Scientist: What sort of surface does the binder cover on this target, a DUF2750 domain-containing protein from an unclassified Bacillus?

Colleague: A patch of beta strands, with neighbouring loops and part of a helix. Every structure and change in binding here is computed; none is measured.

Scientist: The target sequence is: MNKKENEAIINQEPHIRYEYFVKKVCECEEVWILFKDSSAAIVDADGNTRFPFFPEKESAETFAVGSEFRAESIDMDNFINGWLKQMKIDGIKPSIFPNGKNMTIVEVDVLLRDLKKELESN

The starting minibinder, our first working design, is: MLKGVYFIDTPDPEEALRVIEMLFKKGYVNFEDGVESLKAFVVMNGLSEKEYEELLKKVEEIYKRLQ

Folding the sequences together gives this model.
Amino acid sequence: MNKKENEAIINQEPHIRYEYFVKKVCECEEVWILFKDSSAAIVDADGNTRFPFFPEKESAETFAVGSEFRAESIDMDNFINGWLKQMKIDGIKPSIFPNGKNMTIVEVDVLLRDLKKELESN
Amino acid sequence: MLKGVYFIDTPDPEEALRVIEMLFKKGYVNFEDGVESLKAFVVMNGLSEKEYEELLKKVEEIYKRLQ
Repeated sequence: MNKKENEAIINQEPHIRYEYFVKKVCECEEVWILFKDSSAAIVDADGNTRFPFFPEKESAETFAVGSEFRAESIDMDNFINGWLKQMKIDGIKPSIFPNGKNMTIVEVDVLLRDLKKELESN
Repeated sequence: MLKGVYFIDTPDPEEALRVIEMLFKKGYVNFEDGVESLKAFVVMNGLSEKEYEELLKKVEEIYKRLQ
């Protein structure tokens, strides 16, 4: 994805970015996170913790611009069977494709259902 | 709970300090990770070095109070 295409998708509405995320990560079989000594998380003013996930390296880098975090990929099997499984146990919801203004916060089970449906439709 | 750095989902510095205090209380961050979370907040919200230094002193005071 070039810079102009990255900027276009980042500025779309959250539900469009969510649909793009599901399609793209299933196509590429990888998900992007932000990492420094450990994975980055988002916390809101009420103390709710969420883990951010991005469909592409450039999208993660744009979100973290100016910070010390780096984009790293995790493969789809590890995402589904490792990350999402543990997040459900810990009560941590995924933040899908945040752009600094908004994001889709989704129940783990809903995300798993949407990923499975996308994988089976091909 | 593993050591980690957090992106704080608010533009308000006073809310960010309360979030950092909560992270300390819960044991989600040590002092160094709390400071790195503040740095990320400062960068994301375009705060100056002077504003960072003022907030850092408050984070230090919060951490000492909780010891």

Take K26F, in the binder's first helix. Does it bind more tightly?

Colleague: The starting design has no reliable placement on the target, so none of its residues, Lys26 included, has known contacts. The prediction is no, less tightly. The mutant can't be placed either, so the cause is unclear.

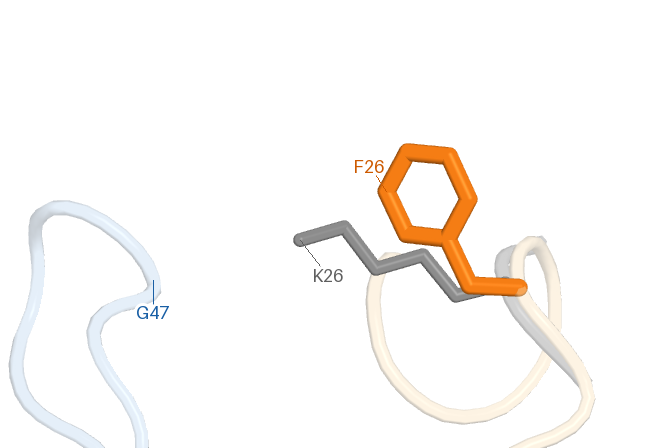
K26F near target Gly47, with the old side chain gray, the new one orange and target residues blue. Only one of the repeated predictions is pictured each time, with dashes for its possible hydrogen bonds; the text counts only contacts that most of the models share.

Scientist: Is binding better after D9S, in the binder's N-terminal loop?

Colleague: No, it's predicted to be worse. A negative charge goes, but the pose stays uncertain and I can't point to a lost interaction.

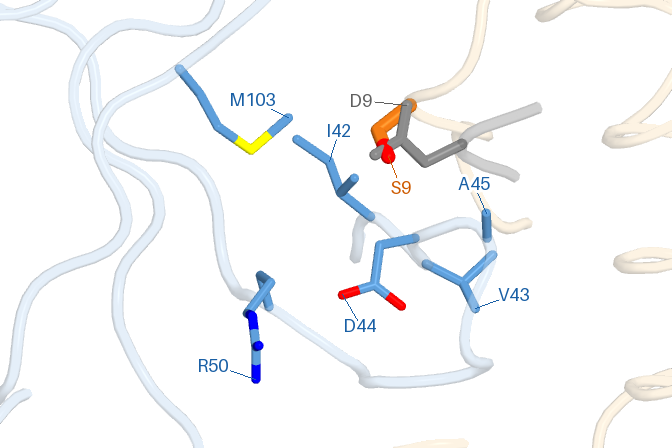
D9S with target Val43, Asp44, Arg50 and Met103.

Scientist: G4S/V19S changes that loop and the first helix. Is it worse than the working design?

Colleague: Yes, worse in the prediction, and still unplaced. Either serine could be responsible.

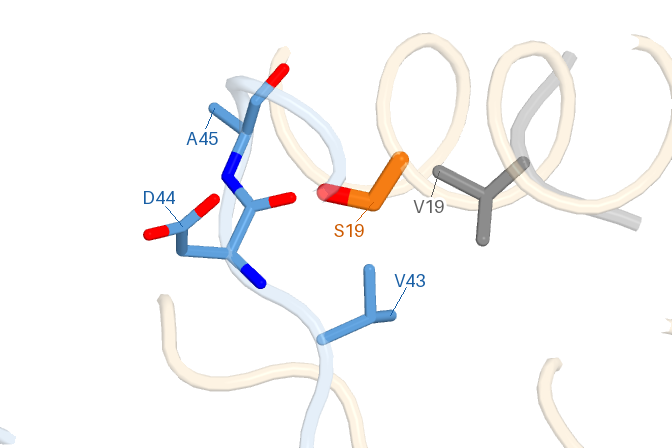
V19S with target Val43, Asp44 and Ala45.

Scientist: How about V5L in the loop: good idea or bad for binding?

Colleague: Neither, really. Predicted binding holds steady, and the longer side chain brings no definite pose.

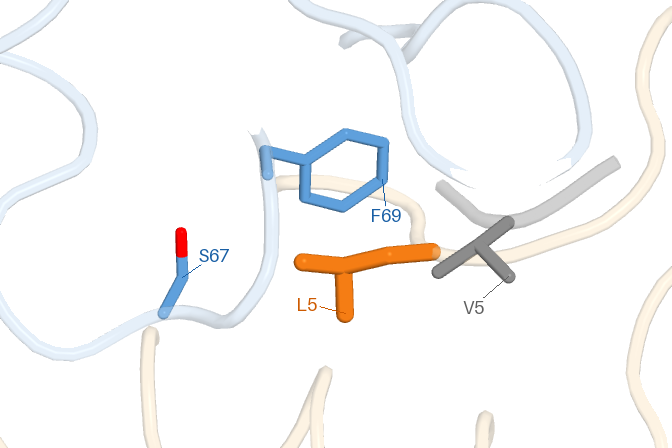
V5L with target Ser67 and Phe69.

Scientist: Will V19T let the binder engage the target more strongly?

Colleague: No, less strongly, the model says, again without a dependable pose. Threonine has valine's shape but carries a hydroxyl, so this helix position may prefer a nonpolar residue. That would fit the serine mutant too.

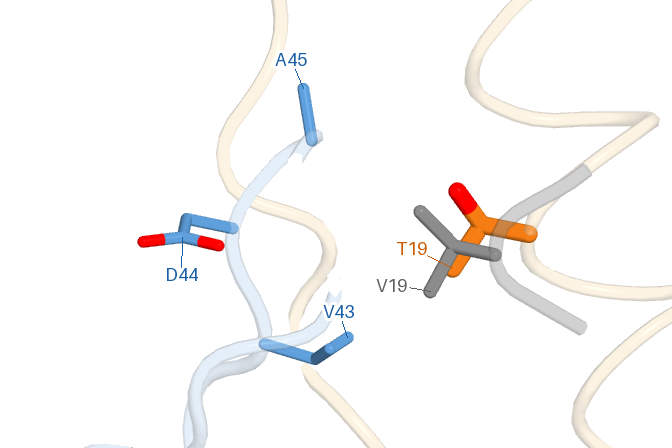
V19T with target Val43, Asp44 and Ala45.

Scientist: Would F7Y/E15V, in the loop and first helix, bind more weakly or more strongly?

Colleague: More weakly, by prediction. One change adds a hydroxyl and the other removes a charge, but with the pose unresolved I can't blame either.

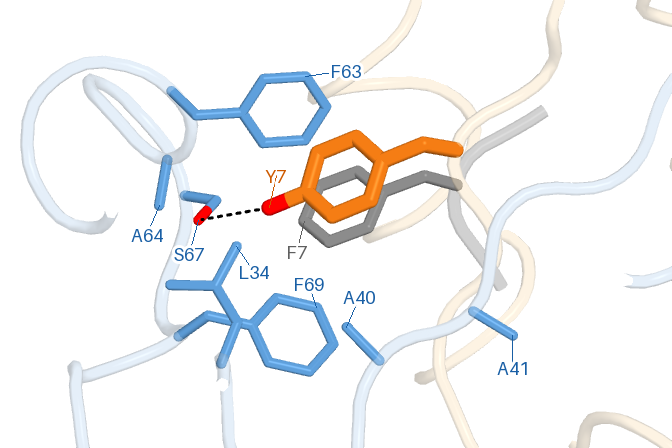
F7Y with target Leu34, Phe63, Ala64 and Phe69.

Scientist: L2V/V5P alters two loop residues, neither with known contacts. Does it bind more tightly than the working design?

Colleague: Yes, far more tightly in the prediction, and it becomes the working design. There is now a credible pose: binder Val2 rests against target Ala41 and Phe51, and Pro5 against target Phe69. Proline restricts the backbone and sits well on aromatic rings, which may help settle the loop, though the two changes share the credit.

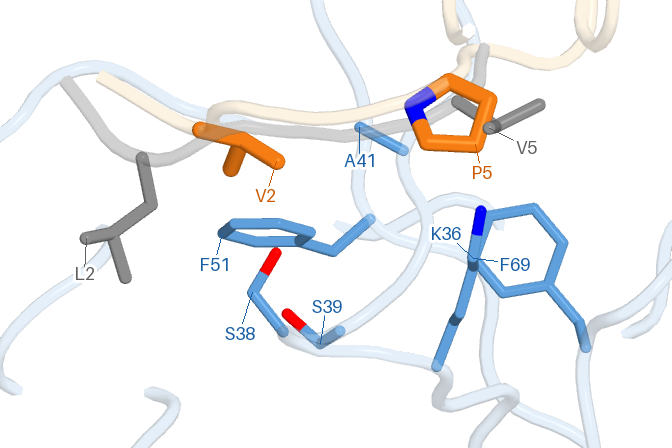
L2V/V5P, with the two binders superimposed, beside target Ala41, Phe51 and Phe69.

Scientist: In that loop, Tyr6 lies against target Ala41 and Val43. Is binding better after Y6W, or not?

Colleague: Not better. It's predicted to be far worse, and the pose becomes uncertain again. Perhaps tryptophan's double ring is too bulky for the spot.

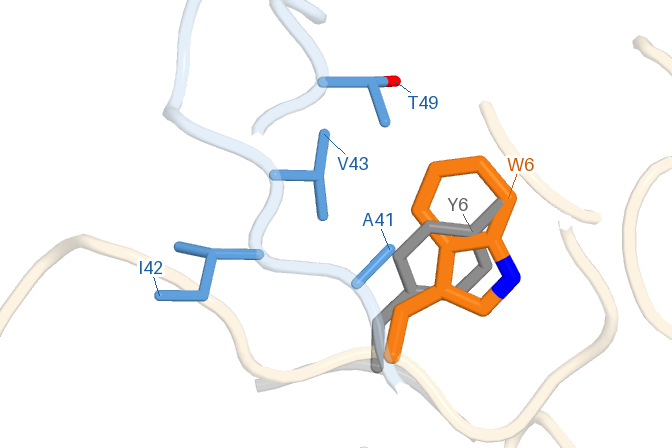
Y6W with target Ala41, Ile42, Val43 and Thr49.

Scientist: Next is V2I/E15R. Val2 touches target Ala41 and Phe51, and Glu15 touches target Ala45. Is this mutant worse?

Colleague: Yes, computed binding is much worse. Ile2 loses both partners and only grazes target Ile92, while Arg15 still meets Ala45. Isoleucine may fit poorly, but the charge reversal could also contribute.

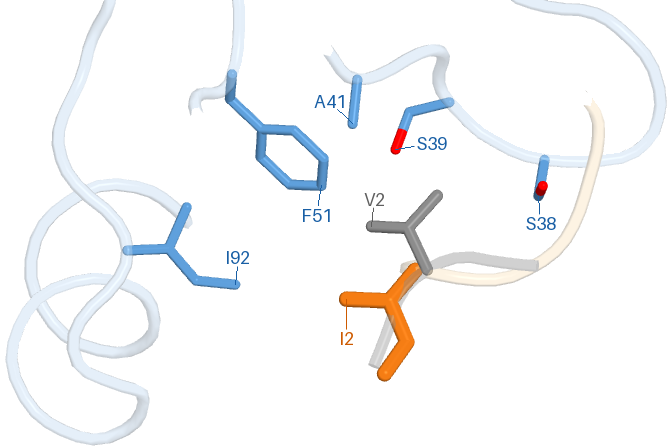
V2I with target Ala41, Phe51 and Ile92.

Scientist: The binder's own Ala40, in its second helix, has no lasting contact with the target. Is A40L a good idea or a bad one?

Colleague: A good one. Predicted affinity rises, and Leu40 joins the working design. It reaches target Ser67, although binder Phe7 loses touch with target Leu34. The longer side chain probably bridges a gap that alanine leaves open.

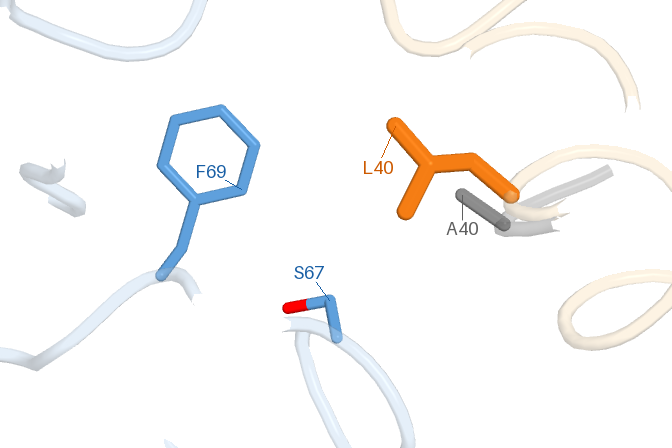
A40L with target Ser67 and Phe69.

Scientist: Asn45, in the same helix, also lacks a steady partner. Will N45Q let the binder engage more strongly?

Colleague: Yes, more strongly in the model, so Gln45 is carried forward too. It just brushes target Gly100, which hardly explains the gain. Glutamine generally suits a helix better than asparagine, and that may be the benefit.

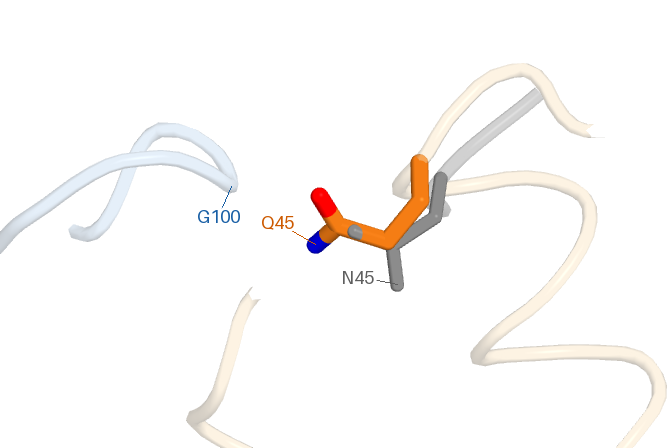
N45Q with target Gly100.

Scientist: Now F7P/E15L. Phe7 nestles among target Ala40, Ile42, Phe63, Ala64 and Phe69, and its backbone hydrogen-bonds to those of target Ala41 and Val43. Glu15 skims target Ala45. Weaker or stronger?

Colleague: Far weaker is the prediction, with no trustworthy pose. Proline lacks both an aromatic ring and a backbone NH to donate a hydrogen bond, so I suspect it, but Leu15 isn't ruled out.

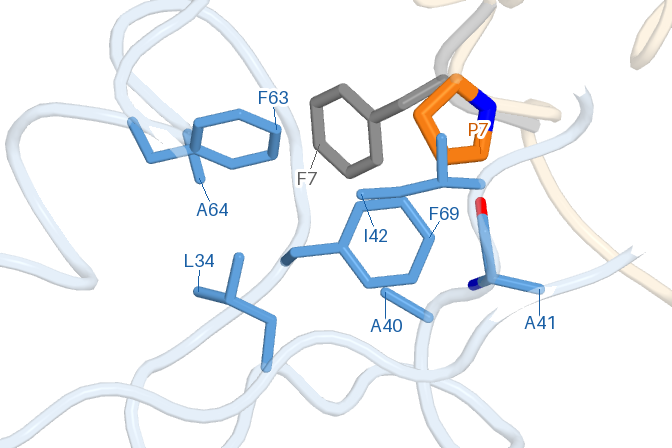
F7P, overlaid on the working design's pose, with target Ala40, Ile42, Phe63, Ala64 and Phe69.

Scientist: Pro5 leans on target Phe69. Does P5V bind more tightly?

Colleague: No, much less tightly, as modelled. Val5 still touches Phe69, and binder Ile8 picks up target Val43, but Phe7 loses target Ala64. This reversion shows that proline matters in its own right, probably by holding the loop in shape.

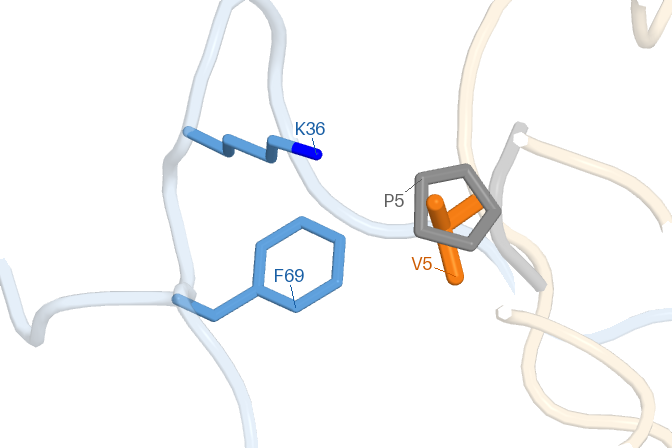
P5V with target Lys36 and Phe69.

Scientist: Val29, in the loop between the binder's first two helices, makes no steady target contact. Is binding better after V29A?

Colleague: No, it's expected to be far worse. Ala29 makes none either, yet binder Phe7 loses target Ala64 and binder Met44 loses target Gly100. Valine may brace the binder's fold and so position those residues from a distance.

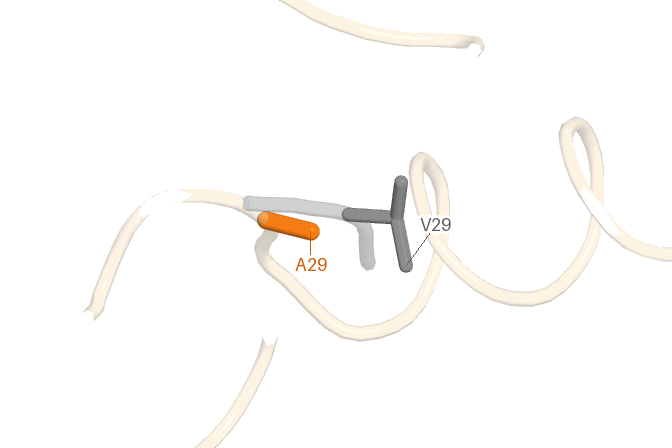
V29A, with no target residue close enough to draw.

Scientist: Back to Phe7, with its hydrophobic neighbours and backbone bonds. Is F7V alone worse than the working design?

Colleague: Yes, far worse in the prediction, and the binder has no clear placement. Valine can still make backbone hydrogen bonds, so the missing ring is the likely cause.

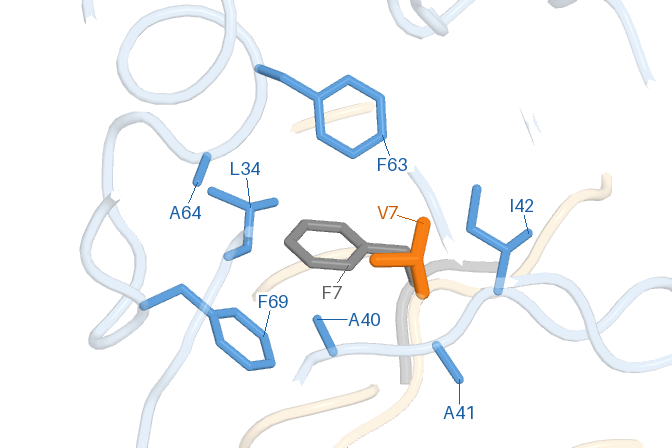
F7V with target Ala40, Ile42, Phe63, Ala64 and Phe69.

Scientist: And F7I at the same site: good idea or bad?

Colleague: Bad; predicted binding drops sharply. Ile7 keeps the backbone bonds and touches target Ile42 and Phe69, but misses Ala40, Phe63 and Ala64. Binder Asp9 gains target Ile42 and Leu40 gains target Phe69, while Met44 loses target Gly100 and binder Glu36 comes near the like-charged target Glu68. Being hydrophobic apparently isn't enough without phenylalanine's reach and flat shape.

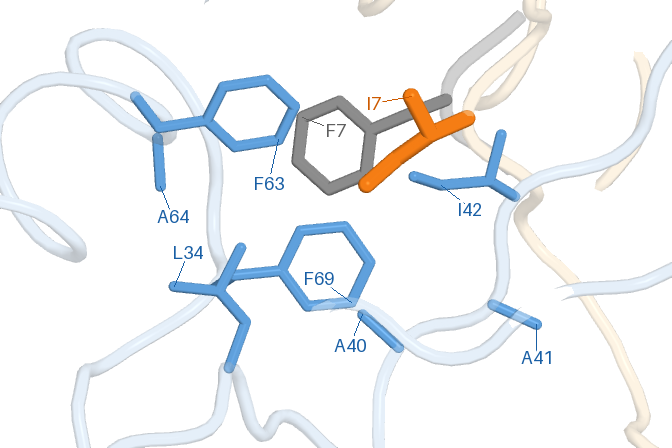
F7I with target Ala40, Ile42, Phe63, Ala64 and Phe69.

Scientist: P5A/F7V replaces two residues that both touch target Phe69. Will it engage more strongly?

Colleague: No, far less strongly by computation, and no firm pose emerges. F7V does that by itself, so we learn little about the alanine.

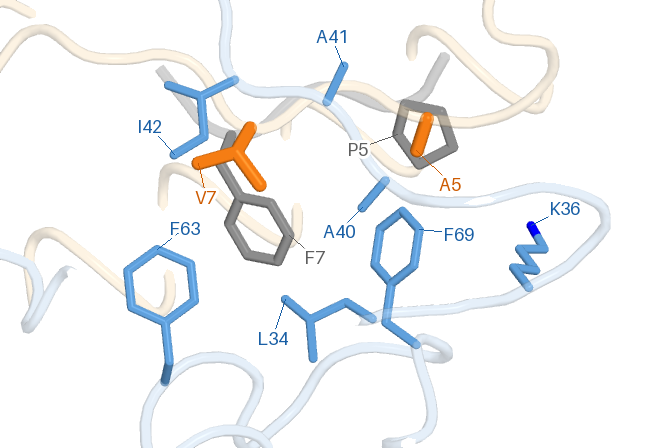
P5A/F7V with target Ile42, Phe63 and Phe69.

Scientist: Consider P5Q/Y6I, with Pro5 on target Phe69 and Tyr6 on target Ala41 and Val43. Weaker or stronger?

Colleague: Weaker, the model suggests. Gln5 keeps Phe69 and adds contact and hydrogen bonds with target Glu68, while Ile6 retains only Val43. Binder Phe7 trades target Ala64 for Ser67, Asp9 gains target Ile42, and Met44 loses target Gly100. The new bonds seem not to make up for the altered packing, though I can't separate the two changes.

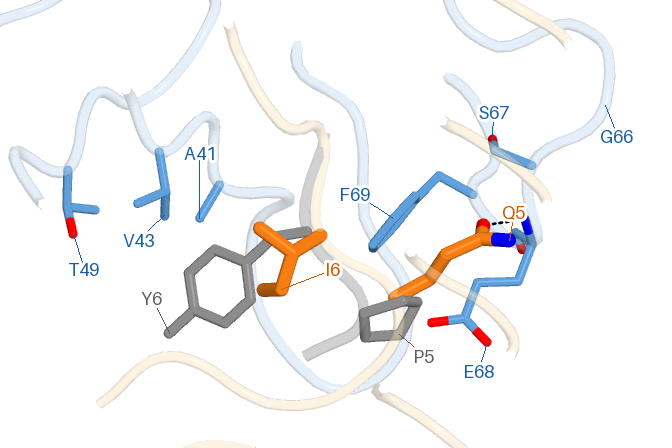
P5Q/Y6I with target Ala41, Val43, Glu68 and Phe69.

Scientist: Asn30, in the loop between the helices, has no persistent target contact. Does N30T bind more tightly?

Colleague: No, about as tightly in the prediction, so Asn30 stays. Threonine finds no steady partner either, and one small polar residue seems to serve as well as the other.

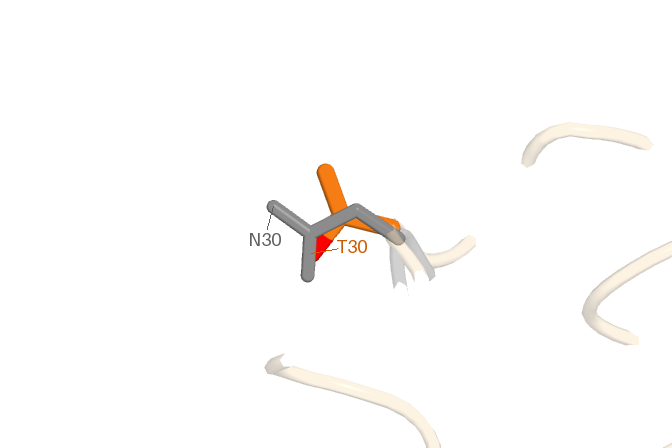
N30T, with no target residue within drawing range.

Scientist: Which design is best overall?

Colleague: The one carrying L2V/V5P/A40L/N45Q, which has a well-defined modelled interface and is predicted to bind far better than the start. Its sequence is: MVKGPYFIDTPDPEEALRVIEMLFKKGYVNFEDGVESLKLFVVMQGLSEKEYEELLKKVEEIYKRLQ

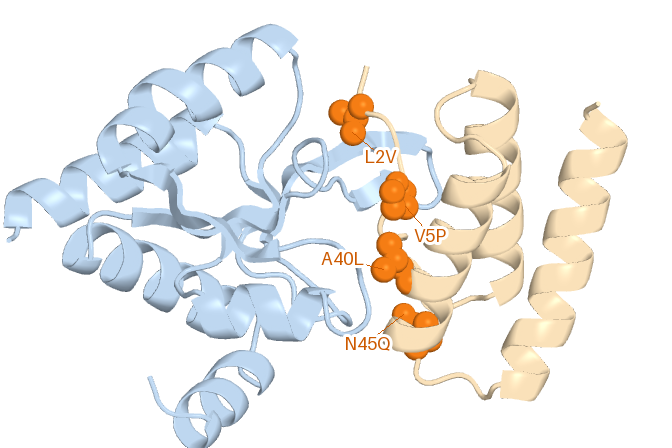
The final complex, with the target pale blue, the binder pale orange and side chains that differ from the start as orange spheres.

Scientist: So what does this target want from a binder?

Colleague: The predictions favor a loop that pairs with the target's backbone, binder Phe7 bonding to Ala41 and Val43, and binder Asp9 to Val43. Position 7 wants phenylalanine, set among target Ala40, Ile42, Phe63, Ala64 and Phe69. Position 5 wants proline against Phe69. Tyr6 on target Ala41 and Val43 and Val2 on target Phe51 are worth keeping, though the case for Val2 rests on paired changes.

The binder's helices extend the interface with nonpolar side chains: Val19 on target Val43 and Ala45, Leu40 on Ser67, and, never varied here, Met22 on Gly47 and Met44 on Phe63 and Gly100. Glutamine is favored over asparagine at binder position 45, despite little contact.

Scientist: And what should be avoided?

Colleague: In the binder, the predictions argue against smaller aliphatic residues at 7, tryptophan at 6, giving up Pro5 and trimming Val29, even though it has no steady contact with the target. Threonine at 19 and serine at 9 also look unfavorable, though both are judged only in the unplaced starting design.